The target is an HTH hxlR-type domain-containing protein from Candidatus Marsarchaeota group 2.

Target sequence: MQSTSKVCPIVATIHRIGSEWKLIIIRYLMDRPLRFNQLLRLSGADSKTLSRVLRQLEDEGLVRREVISTRPFAVEYSLTEQAQELRPVIEEMRRWGEKWIDLEAEARELAGVIDDA

Starting nanobody, numbered sequentially along the chain: QVQLQESGGGLVQAGGSLRLSCAASGSVDLIDSAGWYRQAPGKQRELVAHSKPLRLPYYADSVKGRFTISRDNAKNTVYLQMNSLKPEDTAVYYCNAQIDRLSGSVGNYWGQGTQVTVSS

The two are predicted to dock like this:
Amino acid sequence: MQSTSKVCPIVATIHRIGSEWKLIIIRYLMDRPLRFNQLLRLSGADSKTLSRVLRQLEDEGLVRREVISTRPFAVEYSLTEQAQELRPVIEEMRRWGEKWIDLEAEARELAGVIDDA
Amino acid sequence: QVQLQESGGGLVQAGGSLRLSCAASGSVDLIDSAGWYRQAPGKQRELVAHSKPLRLPYYADSVKGRFTISRDNAKNTVYLQMNSLKPEDTAVYYCNAQIDRLSGSVGNYWGQGTQVTVSS
């Protein structure tokens, strides 16, 4: 069994950010800070899922939640400095995916709505 | 308070190219879904291409491989690059977008259309 001092950094990174929803939210927030309802509409997540994922990302120090107004109440989410360092990683994942993965099949699966079986 | 304006239409010979632009103006915070529709005389309006940020675009089969939808978020503009144009692409092209306004409310907007005419 591997010792505790020999964890693969790539595997550790996957364990931290390697969920579909985490990566989707991080990717949207790389472009600009966004509000909860904007993230809901962009991502297609339901409210409960998005809340849980944002909480996880906040707890891991990857997302910052900031109250930007109290009248009316408004909250904005942004990437932390640590999370911004993931940009080249995410961009390379996108480039590799565009080159090697059948993205049409993946988009049909993600869209789901039109594919009525 | 938000308006969409198409441009870039015109007359072009078969095999040629055009690039349509759809600029959103007014109190725009974020363009969510956006698409291009077209309507030829005597026909129903049909979806040509549809885009959502960071998602793979949709294309109608009749234009797949020839048309490309893209965006420039800094300019609040959506584009349709049309290559290898055919006479059957002749139509009025309309931009449609779902837009978050700075107020936080969301609206669905249409442009006035731009004519594309492809001569044989």

All structures and outcomes described here are computed predictions, not experimental measurements.

## Candidate 1

With L30R/L54P, predicted binding to the target gets far worse than for the starting design, which remains the current lead. There, binder Leu30 in CDR1 rests against target Gln38 and Leu42, and binder Leu54 in CDR2 against target Arg27 and Tyr28. The mutant cannot be placed reliably. A charge and a proline may both disrupt this packing, but their effects cannot be separated.

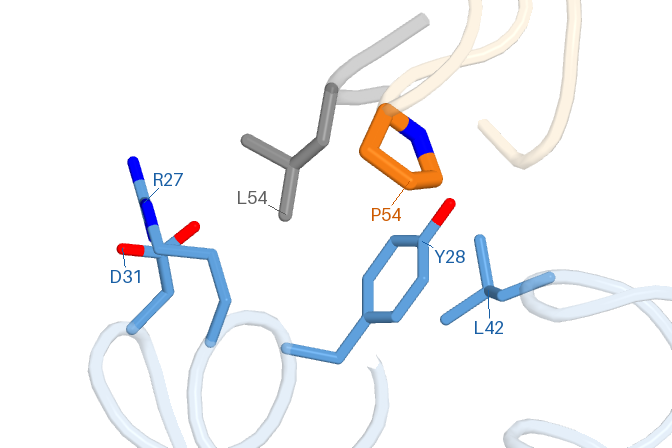
L54P overlaid on the earlier pose near target Arg27 and Tyr28, with the old side chain gray, the new one orange and target residues blue. Only one of the repeated predictions is pictured each time, with dashes for its possible hydrogen bonds; the text counts only contacts that most of the models share.

## Candidate 2

The D32L/V106A mutations are roughly neutral for predicted affinity and are not kept. Binder Leu32 settles against target Arg41 and Leu42, which the aspartate only grazed, while binder residue 106 stays at the margin of Arg41. Binder Arg55 loses its hydrogen bond to the target Leu42 backbone, possibly offsetting the added packing.

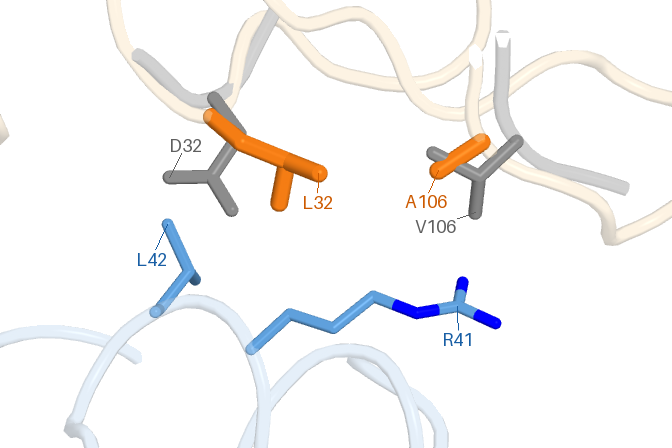
D32L/V106A beside target Arg41 and Leu42.

## Candidate 3

For R101Q/G104D, modelled binding is essentially unaffected, so the current lead stands. Binder residue 101 has no lasting target contact in either form. Binder Asp104 forms a salt bridge with target Arg41, where the glycine merely brushed target Arg35. Meanwhile, binder Asp100 loses its hydrogen bond to target Gln38, so CDR3 may simply trade one polar interaction for another.

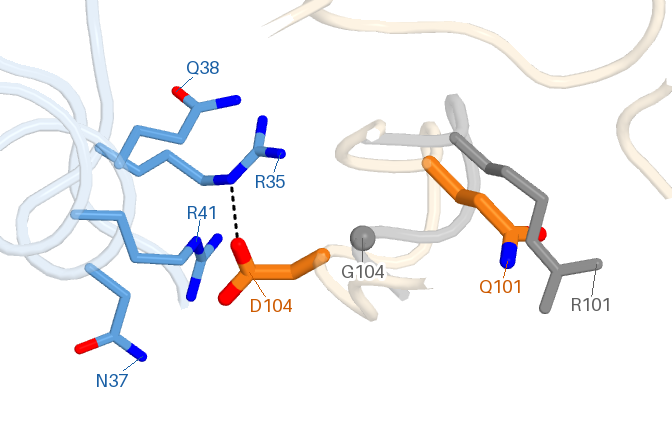
R101Q/G104D with target Arg35, Gln38 and Arg41.

## Candidate 4

When it comes to D32L/R55F, predicted binding gets better, and this candidate becomes the current lead. Binder Leu32 again lies against target Arg41 and Leu42. Binder Phe55 gives up the arginine's hydrogen bonds to the backbone of target Leu42 and Ser43 and only skims the surface around Ile24 and Tyr28. Binder Lys52 moves its hydrogen bond from the backbone of target Arg41 to that of Leu42. Since D32L brings no net gain in candidate 2, R55F or the pairing probably matters, although the light Phe55 contacts do not explain how.

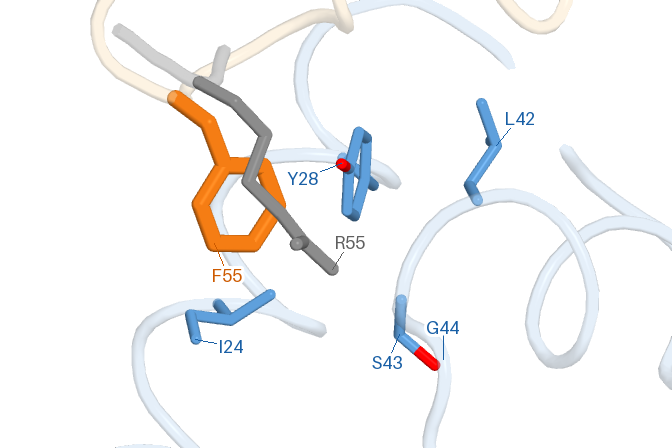
R55F near target Ile24, Tyr28, Leu42 and Ser43.

## Candidate 5

The P53L/L54F mutations sharply reduce predicted affinity and are dropped. In the current lead, the backbone of binder Pro53 hydrogen-bonds to target Tyr28, and binder Leu54 fits against target Arg27 and Tyr28. No dependable binding mode emerges for the mutant. Removing the proline may loosen the loop, and the phenyl ring may be too bulky here.

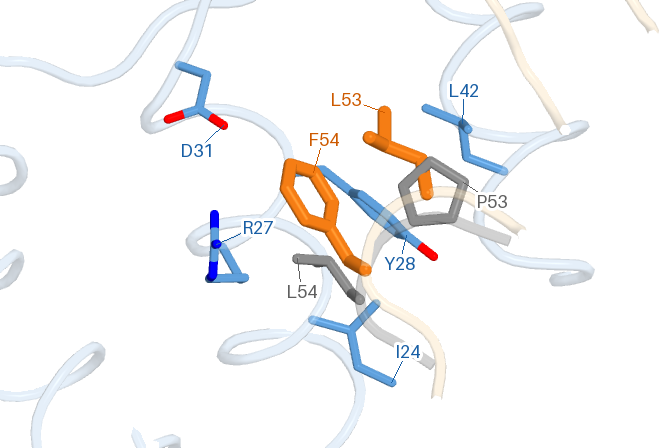
P53L/L54F near target Ile24, Arg27 and Tyr28.

## Candidate 6

With L30S/L54Y, computed binding suffers greatly, and the current lead is retained. The mutant's position on the target is uncertain. Serine at binder position 30 offers little nonpolar surface to target Gln38 and Leu42, while tyrosine at binder position 54 may crowd target Arg27 and Tyr28. Either could account for the loss.

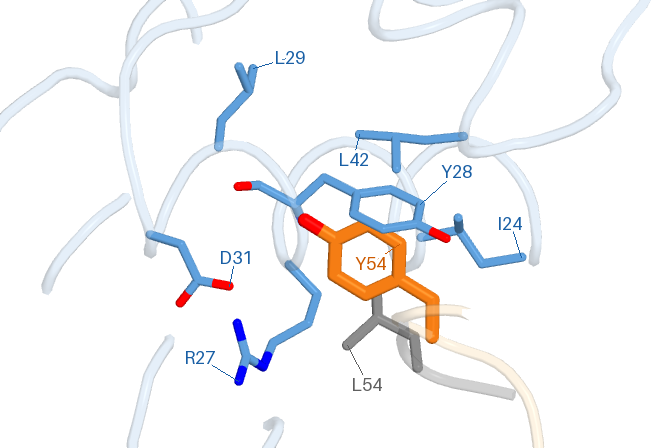
L54Y overlaid on the earlier pose near target Ile24, Arg27 and Tyr28.

## Candidate 7

With G104D alone, predicted binding gets better, and the mutation joins the current lead. Binder Gly104 hardly reaches target Arg41, whereas Asp104 lies against target Arg35 and forms salt bridges with both arginines. This charge pairing probably outweighs the lost contact between binder Leu30 and target Gln38. Candidate 3 carries the same mutation in another background and lacks the Arg35 bridge, which may explain its neutral result.

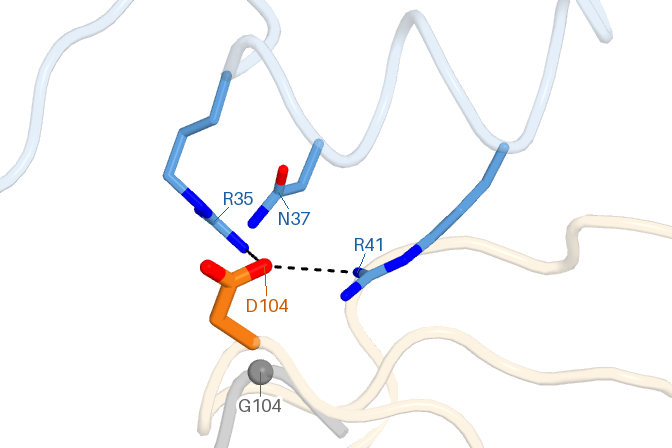
G104D with target Arg35, Asn37 and Arg41.

## Candidate 8

The D29Y/L30W mutations greatly reduce expected affinity and are discarded. In the current lead, binder Asp29 forms salt bridges with target Arg32 and Arg35, a backbone hydrogen bond with Arg32 and a hydrogen bond with Gln38, while binder Leu30 contacts target Leu42. The mutant has no reliable placement. Loss of the negative charge, added aromatic bulk or both may be responsible.

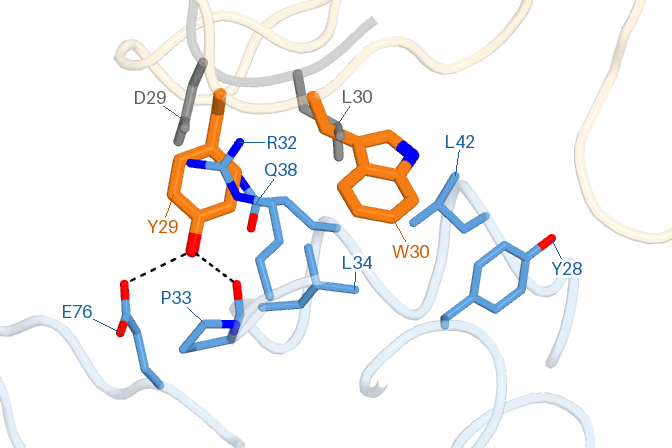
D29Y/L30W near target Arg32, Leu34, Gln38 and Leu42.

## Candidate 9

As for V106A, predicted binding is about the same, and the current lead keeps its valine. Both side chains at binder position 106 rest against target Arg41, suggesting that valine's extra methyl groups contribute little.

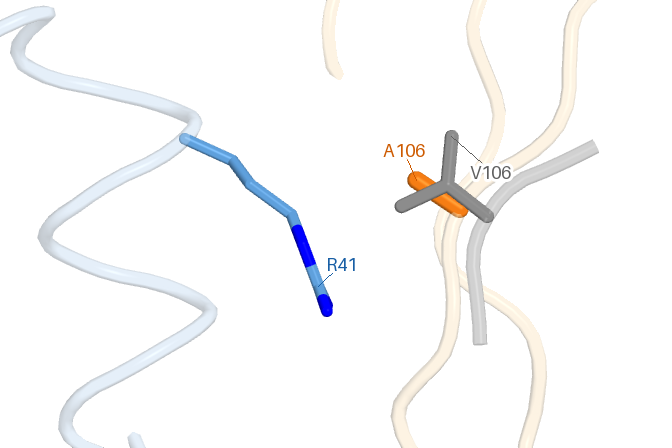
V106A beside target Arg41.

## Candidate 10

When it comes to L32Y, modelled binding gets worse, so the leucine stays. Binder Tyr32 keeps the contacts with target Arg41 and Leu42 and adds Gln38, but its neighbours rearrange. Binder Leu30 moves from target Leu42 to Gln38, and binder Lys52 loses its bond to the target Leu42 backbone. The backbone hydrogen bond to target Tyr28 passes from binder Pro53 to Leu54. The larger ring appears to disturb the fit around target Leu42.

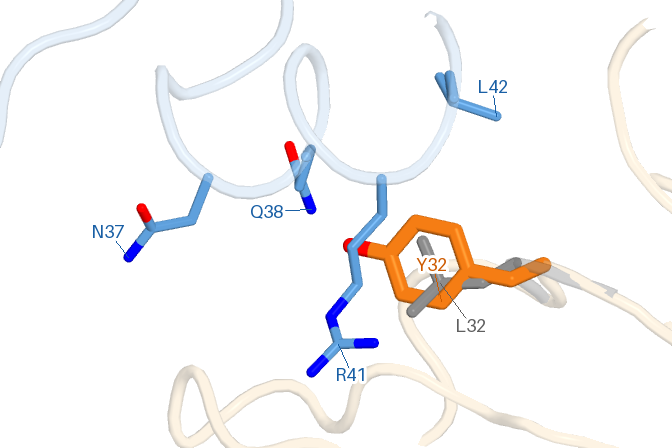
L32Y with target Gln38, Arg41 and Leu42.

## Candidate 11

The L56R/D100G mutations strongly reduce predicted affinity and are not carried forward. Binder Gly100 lacks the aspartate's salt bridge to target Arg41 and hydrogen bond to target Gln38. Binder Arg56 retains the leucine's contact with target Leu103 but not Glu104. The nanobody shifts, and its Asp29 loses the salt bridge to target Arg32. Removing an acid from this basic surface is a plausible cause, though neither mutation is tested alone.

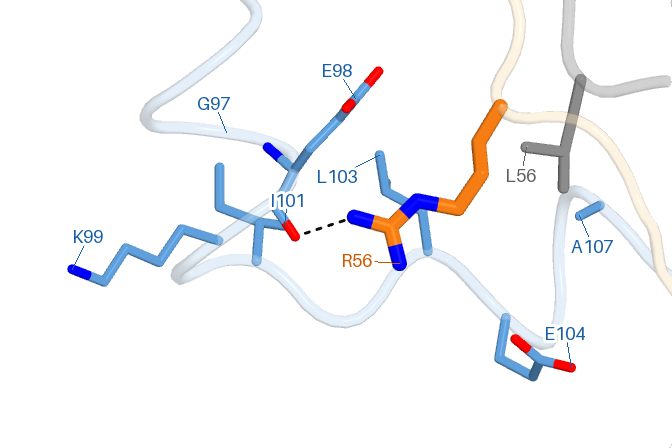
L56R near target Leu103, Glu104 and Ala107.

## Candidate 12

For L32Y/V106A, computed binding suffers, leaving the current lead in place. Binder residue 32 still meets target Arg41 and Leu42, binder residue 106 still meets Arg41, and binder Leu30 gains target Gln38. These contacts do not explain the decline, but candidates 9 and 10 point to the tyrosine.

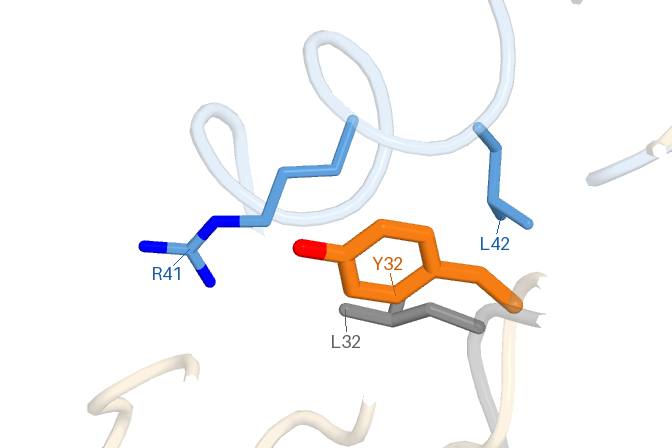
L32Y beside target Arg41 and Leu42.

## Candidate 13

With L54I/L56I, predicted binding gets better, and both mutations enter the current lead. Binder Ile54 keeps the leucine's contacts with target Arg27 and Tyr28 and also reaches Ile24. Binder Ile56 stays on target Leu103 but leaves Glu104. Isoleucine has leucine's size but branches closer to the backbone, so the pair may fit these helical surfaces more closely. Their individual contributions are unresolved.

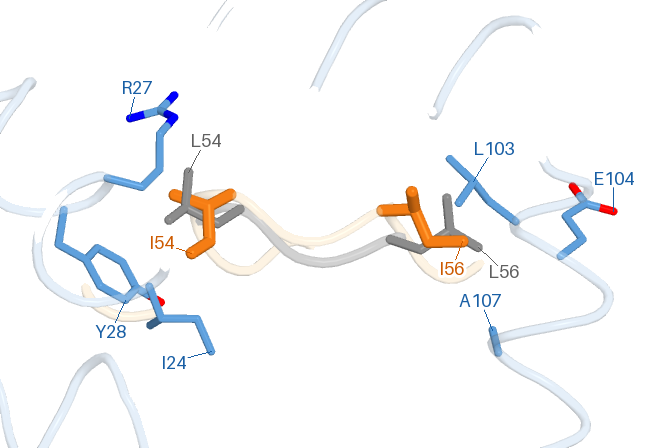
L54I/L56I with target Ile24, Arg27, Tyr28 and Leu103.

## Candidate 14

The L30I/S105G mutations reduce modelled affinity and are set aside. Binder Ile30 touches target Arg32 and Gln38 as well as Leu42, while binder Gly105 loses the serine's faint contact with target Arg41. Next to it, binder Asp104 loses its packing and salt bridge with target Arg35 and its backbone hydrogen bond with Arg41. Glycine may make CDR3 too flexible to hold the aspartate in place, although L30I could also contribute.

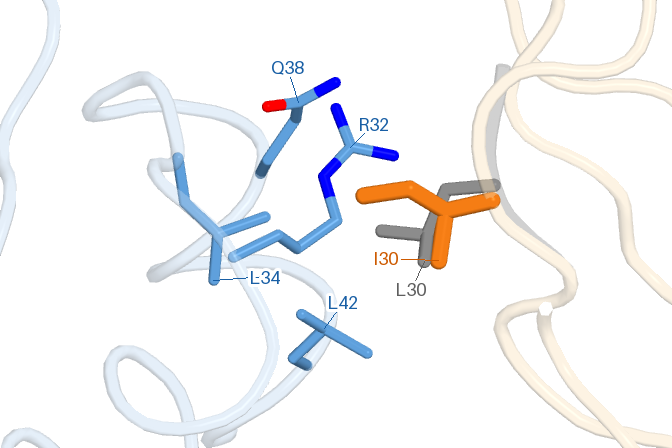
L30I with target Arg32, Leu34, Gln38 and Leu42.

## Candidate 15

In the case of K52Q/S105E, predicted binding suffers severely, and neither mutation is kept. Binder Lys52 lies against target Leu42 and hydrogen-bonds to its backbone, and binder Ser105 grazes target Arg41. Neither replacement holds a stable contact. The nanobody repositions, and its Ile54 leaves target Ile24 and Arg27. The lysine may anchor CDR2, but its role is not isolated.

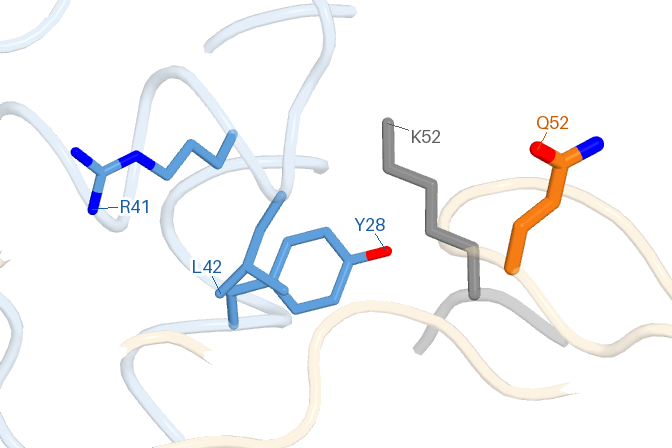
K52Q near target Tyr28, Arg41 and Leu42.

## Candidate 16

With L32F, computed binding gets far worse, and the current lead is unchanged. Binder Phe32 keeps the contact with target Arg41 but loses Leu42. The binding geometry changes: binder Phe55 reaches target Ala107 and Leu110, binder Lys52 and Pro53 lose their hydrogen bonds, and binder Ile54 leaves target Ile24. Together with L32Y, this suggests that an aromatic ring fits poorly at binder position 32.

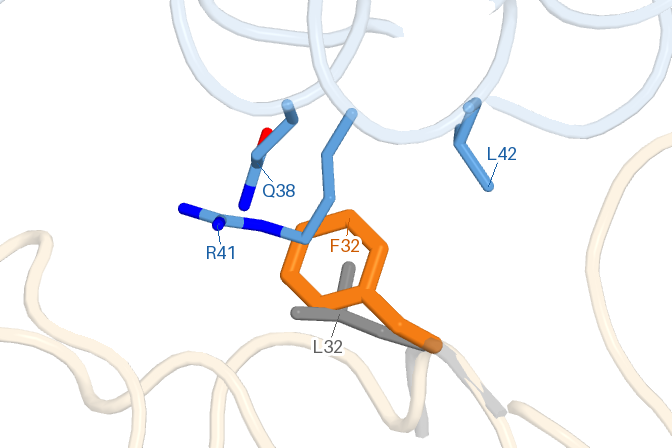
L32F with target Gln38, Arg41 and Leu42.

## Candidate 17

The F55Q/D104E mutations sharply reduce predicted affinity and are rejected. Binder Glu104 keeps the interactions with target Arg35 but loses those with Arg41, so the longer side chain may misplace the charge. Binder Gln55, like the phenylalanine, makes only glancing contact. However, binder Lys52 loses its bond to target Leu42 and binder Ile54 loses target Ile24, so both loops may share in the decline.

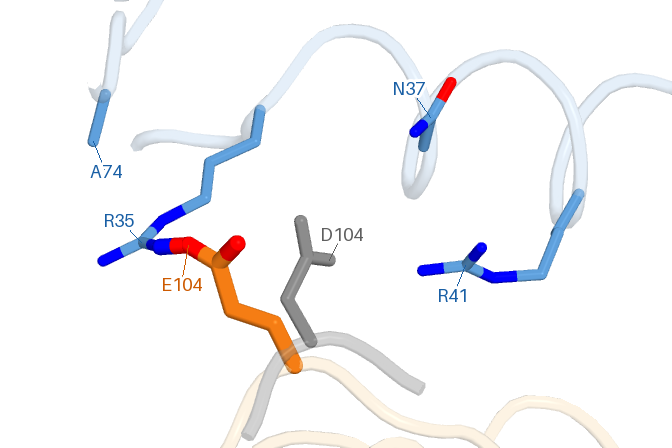
D104E with target Arg35, Asn37 and Arg41.

## Candidate 18

For I56L/D104G, expected binding suffers, and the current lead stands. Both mutations restore starting residues. Binder Leu56 contacts target Leu103 as the isoleucine does, whereas binder Gly104 gives up the salt bridges to target Arg35 and Arg41 and the backbone hydrogen bond with Arg41. In light of candidate 7, the missing aspartate is the likelier cause.

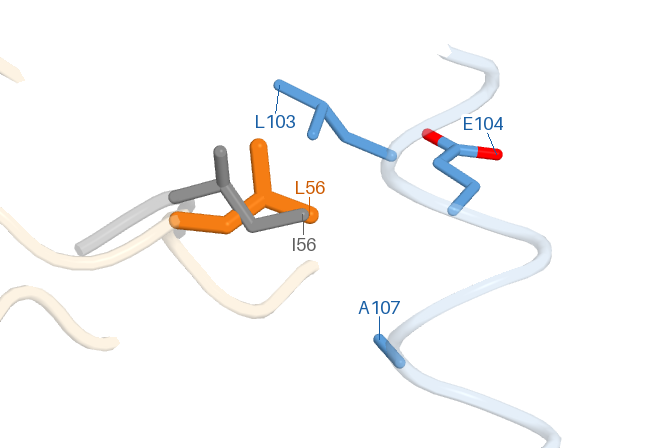
I56L near target Leu103, Glu104 and Ala107.

## Final design and target preferences

Candidate 13 is the best design overall, carrying D32L/L54I/R55F/L56I/G104D. Its predicted binding is far better than that of the starting nanobody, and its interface is modelled with confidence.

Final sequence: QVQLQESGGGLVQAGGSLRLSCAASGSVDLILSAGWYRQAPGKQRELVAHSKPIFIPYYADSVKGRFTISRDNAKNTVYLQMNSLKPEDTAVYYCNAQIDRLSDSVGNYWGQGTQVTVSS

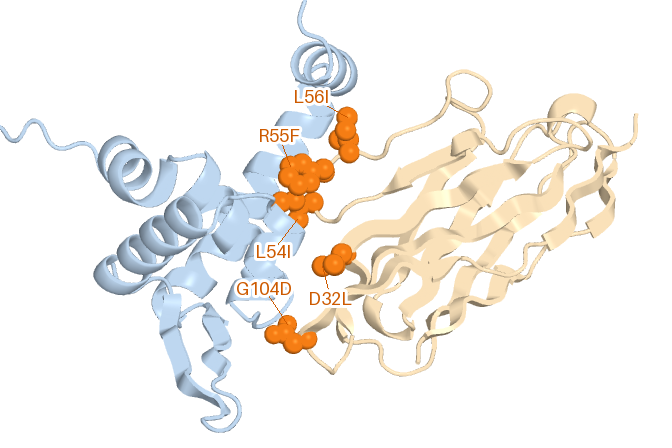
The final complex, with the target pale blue, the binder pale orange and side chains that differ from the start as orange spheres.

The predictions favor aspartates at binder positions 29, 100 and 104, facing the basic, polar patch of target Arg32, Arg35, Gln38 and Arg41. The evidence is most direct for Asp104. They also favor medium-sized aliphatic side chains: binder Leu30 and Leu32 against target Leu42, binder Ile54 against target Ile24, Arg27 and Tyr28, and binder Ile56 against target Leu103. Binder Lys52 and the Pro53 backbone supply hydrogen bonds to target Leu42 and Tyr28, respectively. Binder Phe55 accompanies a gain despite little contact, and position 106 accepts valine or alanine.

The predictions most clearly disfavor aromatic rings at binder position 32. With less certainty, because the mutations come in pairs, they also argue against aromatics at binder positions 29, 30 and 54, proline at 54, polar or charged residues at 30, glycine at 105, replacing Lys52 or Pro53, removing the interface aspartates, and lengthening Asp104 to glutamate.